# Side-chain chemistry of a minibinder against a Liberibacter TPR protein

The target was the ancillary SecYEG translocon subunit/cell division coordinator CpoB TPR domain-containing protein of Liberibacter crescens.

Target sequence: MIASWFGYTYWEQNKNDKIGDALIEAIKLSNENKLEKALAAFKDISSKNNKSYDMMSRMYTASTLARMGRIQDSIEKFSEVFNDISFPNVIRDIARLHSSWLFISIEKYPQAIAVLKNLDTPNNPLRYSAREALGLAALKTGDIKTAKETLQKIIKDKNPPSGVVSHAQMMLSNIQASGK

Starting minibinder sequence: MEELIKEFFEELRKKDIAKIDLFELLEELTKFLEKDGLDSKMEDIDELVQQVIIEWFKEVKKYYEKEKEKEKNQ

Predicted starting complex, target first:
Amino acid sequence: MIASWFGYTYWEQNKNDKIGDALIEAIKLSNENKLEKALAAFKDISSKNNKSYDMMSRMYTASTLARMGRIQDSIEKFSEVFNDISFPNVIRDIARLHSSWLFISIEKYPQAIAVLKNLDTPNNPLRYSAREALGLAALKTGDIKTAKETLQKIIKDKNPPSGVVSHAQMMLSNIQASGK
Amino acid sequence: MEELIKEFFEELRKKDIAKIDLFELLEELTKFLEKDGLDSKMEDIDELVQQVIIEWFKEVKKYYEKEKEKEKNQ
Repeated sequence: MIASWFGYTYWEQNKNDKIGDALIEAIKLSNENKLEKALAAFKDISSKNNKSYDMMSRMYTASTLARMGRIQDSIEKFSEVFNDISFPNVIRDIARLHSSWLFISIEKYPQAIAVLKNLDTPNNPLRYSAREALGLAALKTGDIKTAKETLQKIIKDKNPPSGVVSHAQMMLSNIQASGK
Repeated sequence: MEELIKEFFEELRKKDIAKIDLFELLEELTKFLEKDGLDSKMEDIDELVQQVIIEWFKEVKKYYEKEKEKEKNQ
């Protein structure tokens, strides 16, 4: 009984160690800008029947596709992540945020706004980045009122990230300089 | 970044880190990031998630190296 339990536990740990090692190696390939090899490595991890490593592998696949200029493919892959309700909220919301910037990059501003819609909530750790993206998308559609209101929410908060504040201030200054 | 990761793992170590799977890890990170007082430290959450996963995996490997040593000694 005890020996068979140790054998099962050891086998499961050895399998997960190999998938984890593969993920770390694929991240290394991506950091070395070996994008085709990184993409292949992440896709191989998705075939290993481990949902949590598959989730992260899909996130990195989407990021790699974007870095290769395959924007629509990247958006589609991120949507697989944020549409899976079994995934942790922080991961789903990171996928939404990445999708929003990708939509903005191809001038699909209504789609960017739609995917950001529920990220601007009081306790969401991505709310400042979401407000930054919402503000830019609103500005690009000519909705100056919404752009100003959204960007001002960043600045008026108690203790926002300094980099996001700086960018929001710059965008607000540019709106004022243009007389809008 | 390093300070935020250190704070997270100090909290996480109150639990048995090696017994937490990757989904549980990221659920705990979600709860941690929703705390008051961390707002000014949230510059790059994407990079934070990556580093947390890397550090967690190192801890898991250390734990199972120790379990392997104990099994050999039995």

All structures and binding outcomes here were predicted by computer rather than measured.

## Helix 2 and the approach to helix 3

The first variant, E34T/E43Q/E71K, replaced three glutamates of the starting design, the current lead. E34, on binder helix 2, grazed target N123 and P125, while E43 and E71, on helix 3, had no stable partners. The complex was predicted to be less tight, and the substitutions were dropped. Q43 hydrogen-bonded to target S162, K71 brushed target F6, and T34 behaved like E34, so the contacts did not explain the loss.

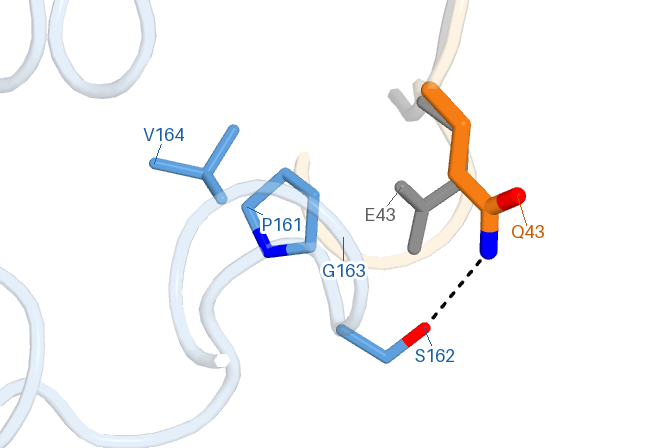
E43Q beside target P161, S162, G163 and V164, with the old side chain gray, the new one orange and target residues blue. Dashes in these pictures mark polar contacts in a single prediction; the text goes by what most predictions agree on, which may be fewer bonds.

F23V/E34S changed E34 together with F23, a helix 2 residue lying against target K51, S52, M55, F87 and P88. With this pair, predicted binding weakened, and neither was kept. V23 reached only target P88, which binder E27 no longer held, and S34 skimmed target P125. Valine was probably too short to span the patch, although E34S may have contributed.

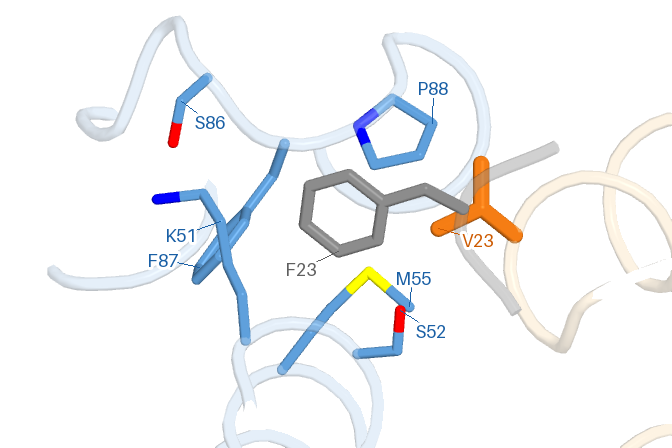
F23V among target K51, S52, M55, F87 and P88.

F23L/D46M altered the same phenylalanine and D46, which lightly met target I94 and H98 from helix 3. Computed affinity came out far behind that of the current lead, which stayed. M46 settled against both target residues, but L23 retained only target M55 and P88, and binder F57 traded target D17 and D21 for Y53. Incomplete coverage at position 23 was one plausible cause.

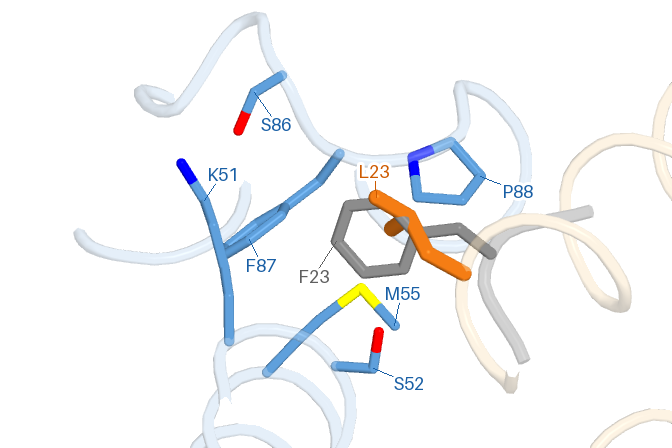
F23L with target K51, S52, M55, F87 and P88.

E34S/Q74F changed the glutamate at the edge of target N123 and P125, and the terminal glutamine, which had no lasting contact. The variant was expected to bind far less avidly and was discarded. S34 kept the same faint contacts and F74 found no partner, leaving no evident explanation.

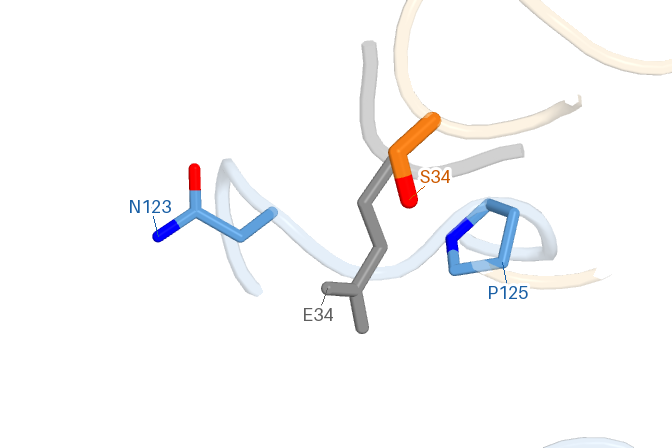
E34S near target N123 and P125.

In D39S/Q50V, the original D39 grazed target P161 from the loop between helices 2 and 3, and Q50 rested on target I27 from helix 3. The modelled complex was much less tight, so the current lead stood. S39 made a backbone hydrogen bond to target S129, V50 met target Y60, and binder F57 left target D21. Position 50 may prefer a longer, polar side chain, though neither substitution was tested alone.

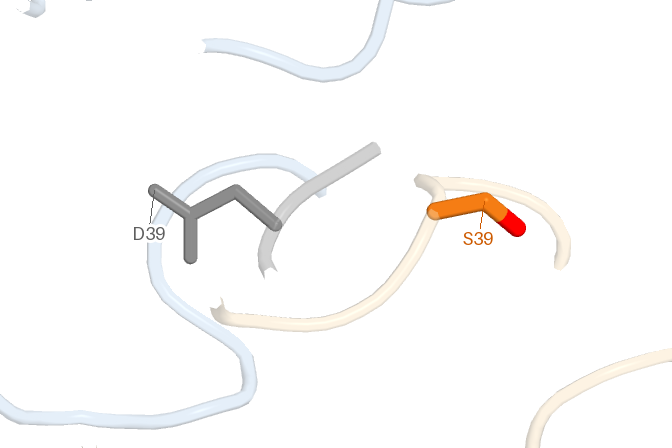
D39S, with the old binder laid onto the new pose and no target residue close enough to draw.

M42L/I53V made two conservative changes in helix 3, where M42 had no stable contact and I53 leaned on target M56. Predicted binding improved, and this variant became the current lead. L42 engaged target P125 and binder E71 reached target F6, whereas V53 only brushed target L23 and M56. Leucine, being less flexible than methionine, may have seated the start of the helix better, but its effect could not be separated from that of I53V.

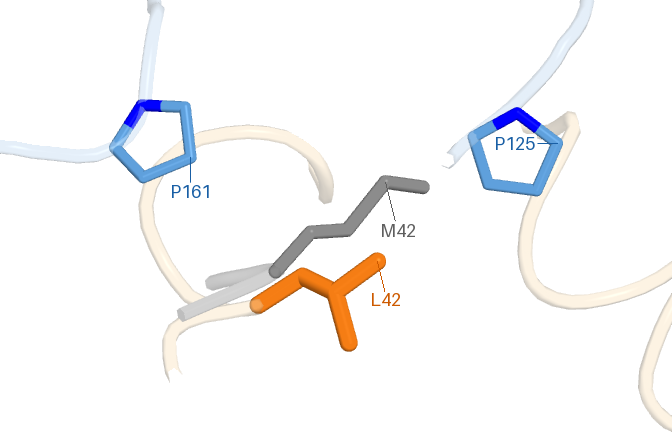
M42L beside target P125 and P161.

## The faces of the helices and their connecting loop

E27N/E34K removed two acids from helix 2: E27 lay against target P88, and E34 skimmed target N123 and P125. Predicted affinity came out about even with the current lead, which was retained. N27 and K34 touched those partners only faintly, while binder Q50 gained a hydrogen bond to target Y60. Neither negative charge appeared essential.

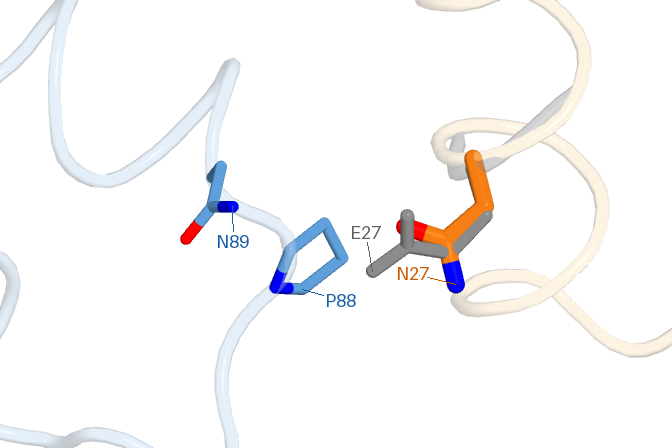
E27N next to target P88 and N89.

F23W/D36Y/K68S involved F23, in the target patch around M55 and F87; D36, an unengaged loop residue; and K68, which met target Y10 from helix 3. The variant was likely to bind far less avidly and was set aside. W23 kept the patch and hydrogen-bonded to the backbone of target S86, Y36 stayed free, and S68 scarcely reached target Y10. The binder shifted, however, and its loop lost contacts with target R127, Y128 and N159. Accommodating the larger ring may have cost these distant interactions.

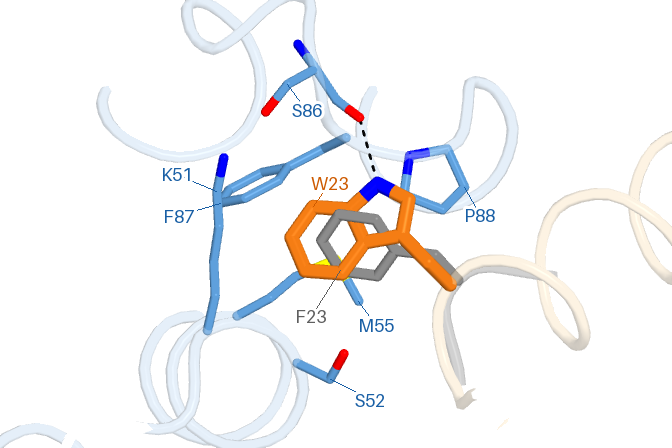
F23W among target K51, S52, M55, S86, F87 and P88.

E34L/F57I/K61Y changed the peripheral E34 and two helix 3 residues: F57 covered target D17, G20, D21 and I24, and K61 formed a salt bridge with target D21. The complex was predicted to be less tight, and the current lead remained. L34 lay along target N123 to P125, I57 met target G20, I24 and Y53, and Y61 rested on target D17. Losing the K61 salt bridge, along with that between binder D39 and target R127, may have outweighed the new packing.

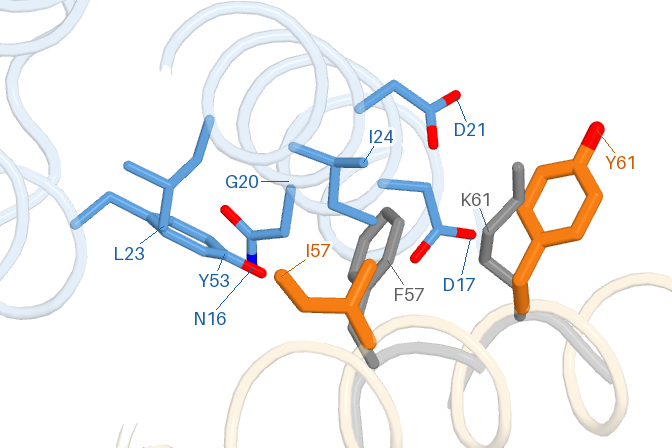
F57I/K61Y facing target D17, G20, D21, I24 and Y53.

D39N/L42E/K61E altered the salt bridge partners of target R127 and D21, plus the leucine on target P125. With these substitutions, predicted binding weakened sharply, and none was kept. The variant could not be placed reliably, so its contacts were unknown. Plausibly, E42 brought charge to a largely nonpolar site and E61 repelled target D21.

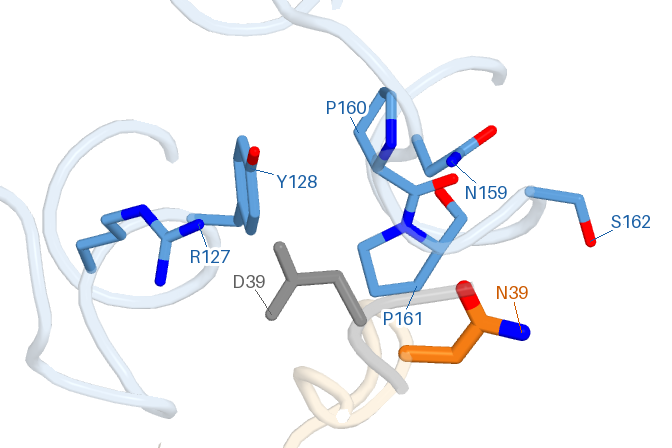
D39N, with the variant laid onto the earlier design's pose, near target R127, Y128, N159 and P161.

F23I/D36E/I45M changed F23 in its patch around target M55, the free D36, and I45, which touched target I94 and L126 from helix 3. Computed affinity came out roughly level, leaving the current lead in place. I23 preserved the phenylalanine's contacts and added a backbone hydrogen bond to target S52, suggesting that a ring was unnecessary. M45 extended to target V90 and P125, and E36 stayed free. Lost loop bonds to target R127 and N159 may have offset these gains.

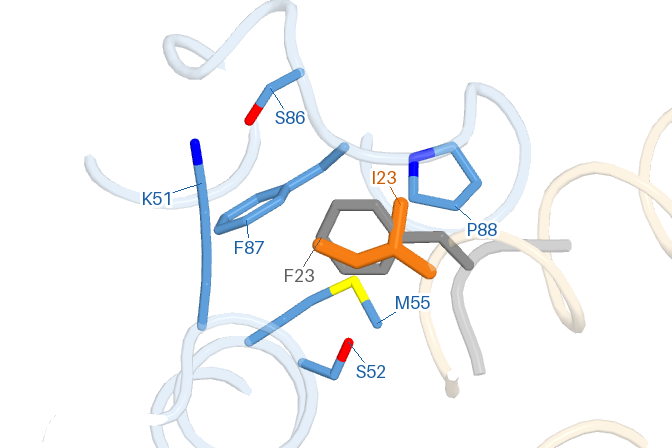
F23I against target K51, S52, M55, F87 and P88.

S40A/Y64K replaced a loop serine, whose backbone hydrogen-bonded to that of target N159, and a helix 3 tyrosine resting on target Q13. The variant was expected to bind much less avidly and was dropped. The A40 backbone paired with target P125 instead, K64 formed a salt bridge with target D17, and binder E43 lost target P161 and S162. The new charge pair apparently could not make up for the lost packing and hydrogen bonding.

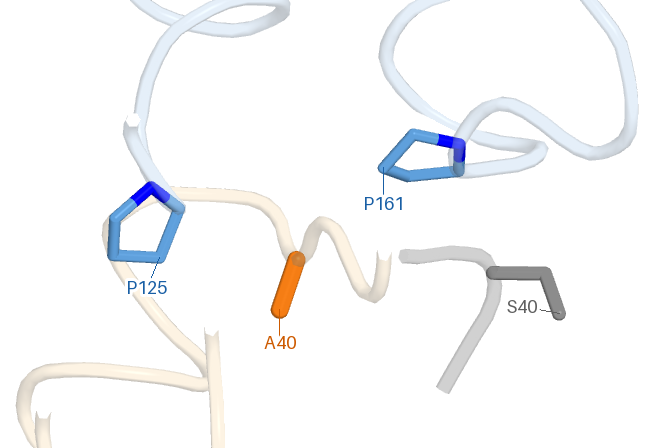
S40A near target P125 and P161, with the old binder laid onto the new pose.

F23I/D39N paired the isoleucine substitution with a change at D39, which bridged to target R127 and lay against target Y128. The modelled complex was about as tight as that of the current lead, which was kept. I23 again covered its patch, while N39 met target Y128 and P161 and hydrogen-bonded to the backbone of target N159. Binder S40 released that same residue, so the loop seemed to exchange comparable interactions.

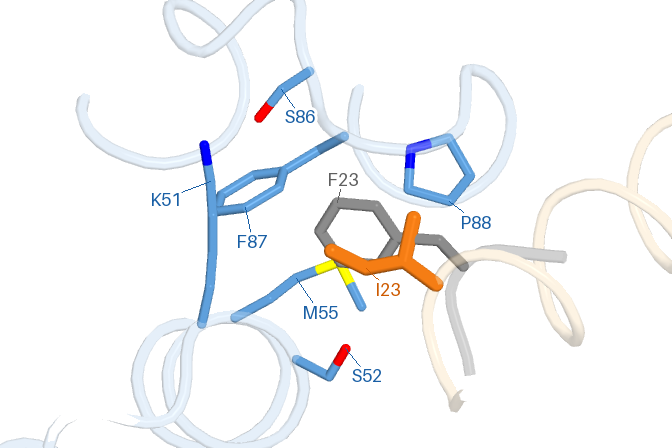
F23I beside target K51, S52, M55, F87 and P88.

E43D/D46T/F57W ran along helix 3. E43 hydrogen-bonded to target S162 and G163, D46 did so to target H98, and F57 lay over target G20 and its neighbors. Predicted binding weakened, and the variant was discarded. D43 bonded to the target backbone at G163 and V164, T46 kept the bond to target H98, and W57 bonded to target D21. Binder Q50 lost target I27, perhaps reflecting a poorer fit of the helix, but no single cause stood out.

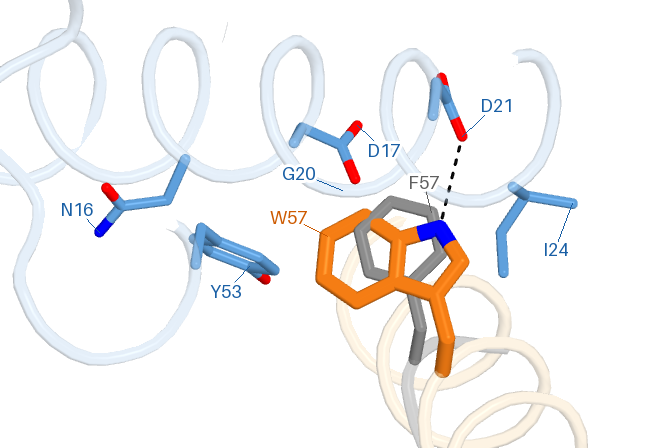
F57W over target D17, G20, D21, I24 and Y53.

F23I/D39T/K41S changed F23 by target M55 and F87, D39 by target R127 and Y128, and the unengaged loop residue K41. Predicted affinity came out ahead, and all three substitutions joined M42L/I53V in the current lead. I23 covered its patch with the backbone bond to target S52. T39 met target Y128 and P161 and bonded to the backbone of target N159, while S41 grazed target L126, S129 and P161. Since F23I/D39N had only drawn level, the gain probably involved T39, S41 or both, although the very similar contacts did not reveal how.

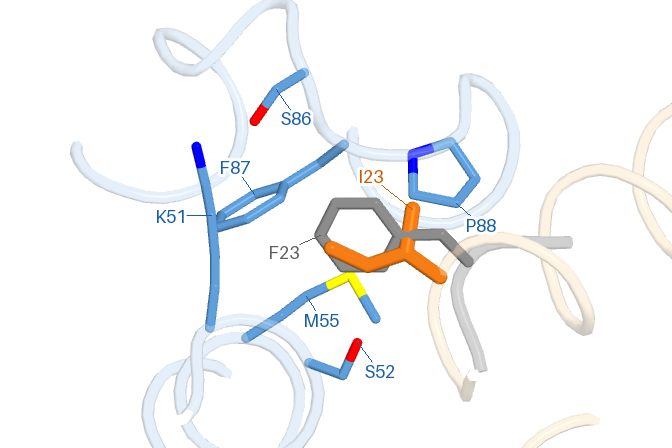
F23I surrounded by target K51, S52, M55, F87 and P88.

## Polar and nonpolar sites along the helices

Q50E/E67L altered two helix 3 residues, of which Q50 touched target I27 and E67 had no steady partner. The variant was likely to bind about as well as the current lead and was not adopted. E50 hydrogen-bonded to target Y60, and L67 remained unengaged. Glutamate, close to glutamine in size and shape, seemed to trade one useful contact for another.

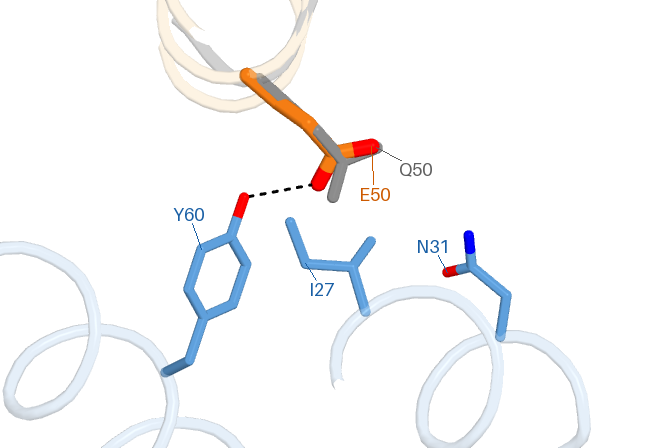
Q50E near target I27, N31 and Y60.

L22K/L42F replaced two leucines. L22, on helix 2, lay against target S52, Y53 and M56, and L42 by now sat on target I94, L97 and H98. The complex was predicted to be far less tight, so both leucines stayed. K22 lost target M56, F42 exchanged target I94 for L126 and a backbone bond to S129, and binder T39 and S40 each lost a partner. Lysine probably suited the nonpolar surface poorly, and the bulky ring may have displaced the loop.

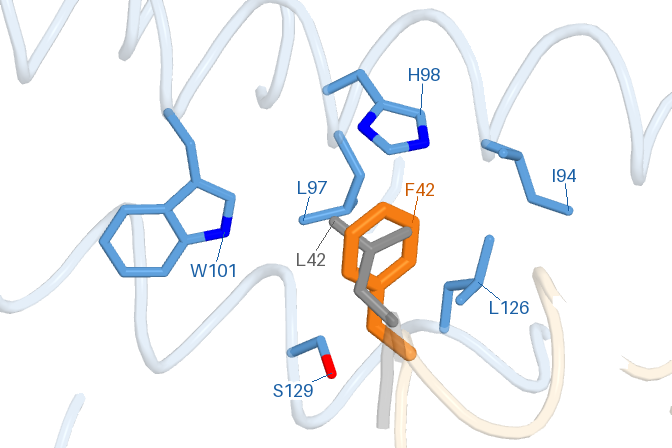
L42F among target I94, L97, H98, W101, L126 and S129.

L22Y/L26E changed L22 again, with its helix 2 neighbor L26, which contacted target P88 and I91. With this pair, computed binding weakened greatly, and the current lead stood. Y22 held only target Y53, E26 moved to target M55 and M56, and binder I23 lost target M55, F87 and P88. A charge and a larger ring likely disrupted this hydrophobic cluster.

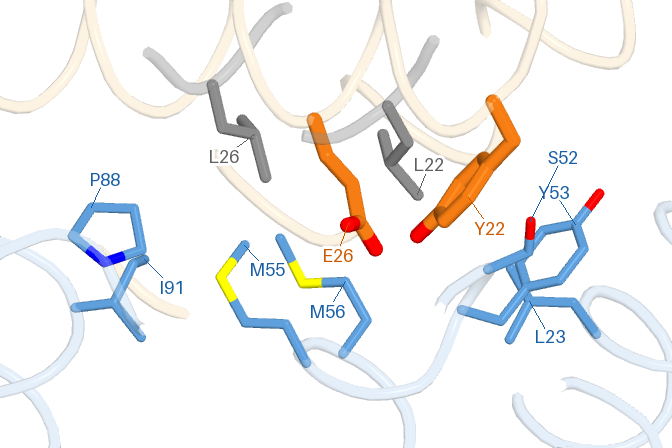
L22Y/L26E with target S52, Y53, M55, M56, P88 and I91.

## The whole interface

The best design carried F23I/D39T/K41S/M42L/I53V. It was predicted to bind far better than the starting design, and its interface was modelled with confidence.

Final sequence: MEELIKEFFEELRKKDIAKIDLIELLEELTKFLEKDGLTSSLEDIDELVQQVVIEWFKEVKKYYEKEKEKEKNQ

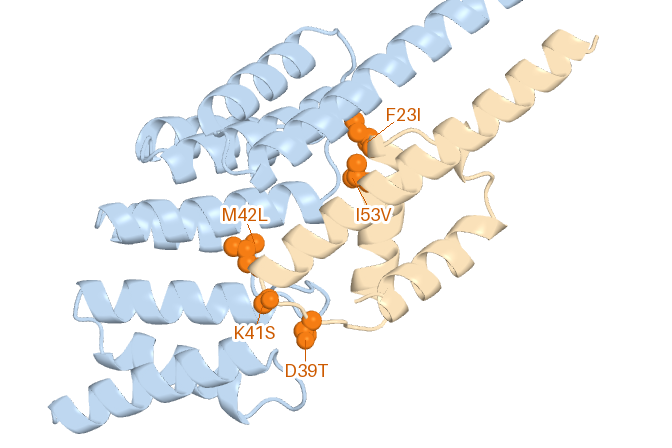
The final complex, with the target pale blue, the binder pale orange and side chains that differ from the start as orange spheres.

On helix 2, the predictions favored medium-sized hydrophobic residues, L22, I23 and L26, against the target surface around M55, M56, P88 and I91. Phenylalanine also served at position 23, whereas variants with valine, leucine or tryptophan there fell behind. In the loop, they favored small polar residues, T39, S40 and S41, with hydrogen bonds from the first two to the target backbone.

On helix 3, they favored aliphatic L42 and I45 around target I94, D46 bonded to target H98, and a long polar residue at position 50. Farther along, they favored keeping F57 over target G20, positive K61 opposite target D21, and aromatic Y64 on target Q13.

The predictions argued against charges at binder positions 22, 26 and 42, aromatic rings at 22 and 42, and removal of the K61 salt bridge. Because substitutions always came in groups, these preferences remained inferences. New local contacts often came with losses elsewhere, so the fit of both helices and the loop had to be judged together.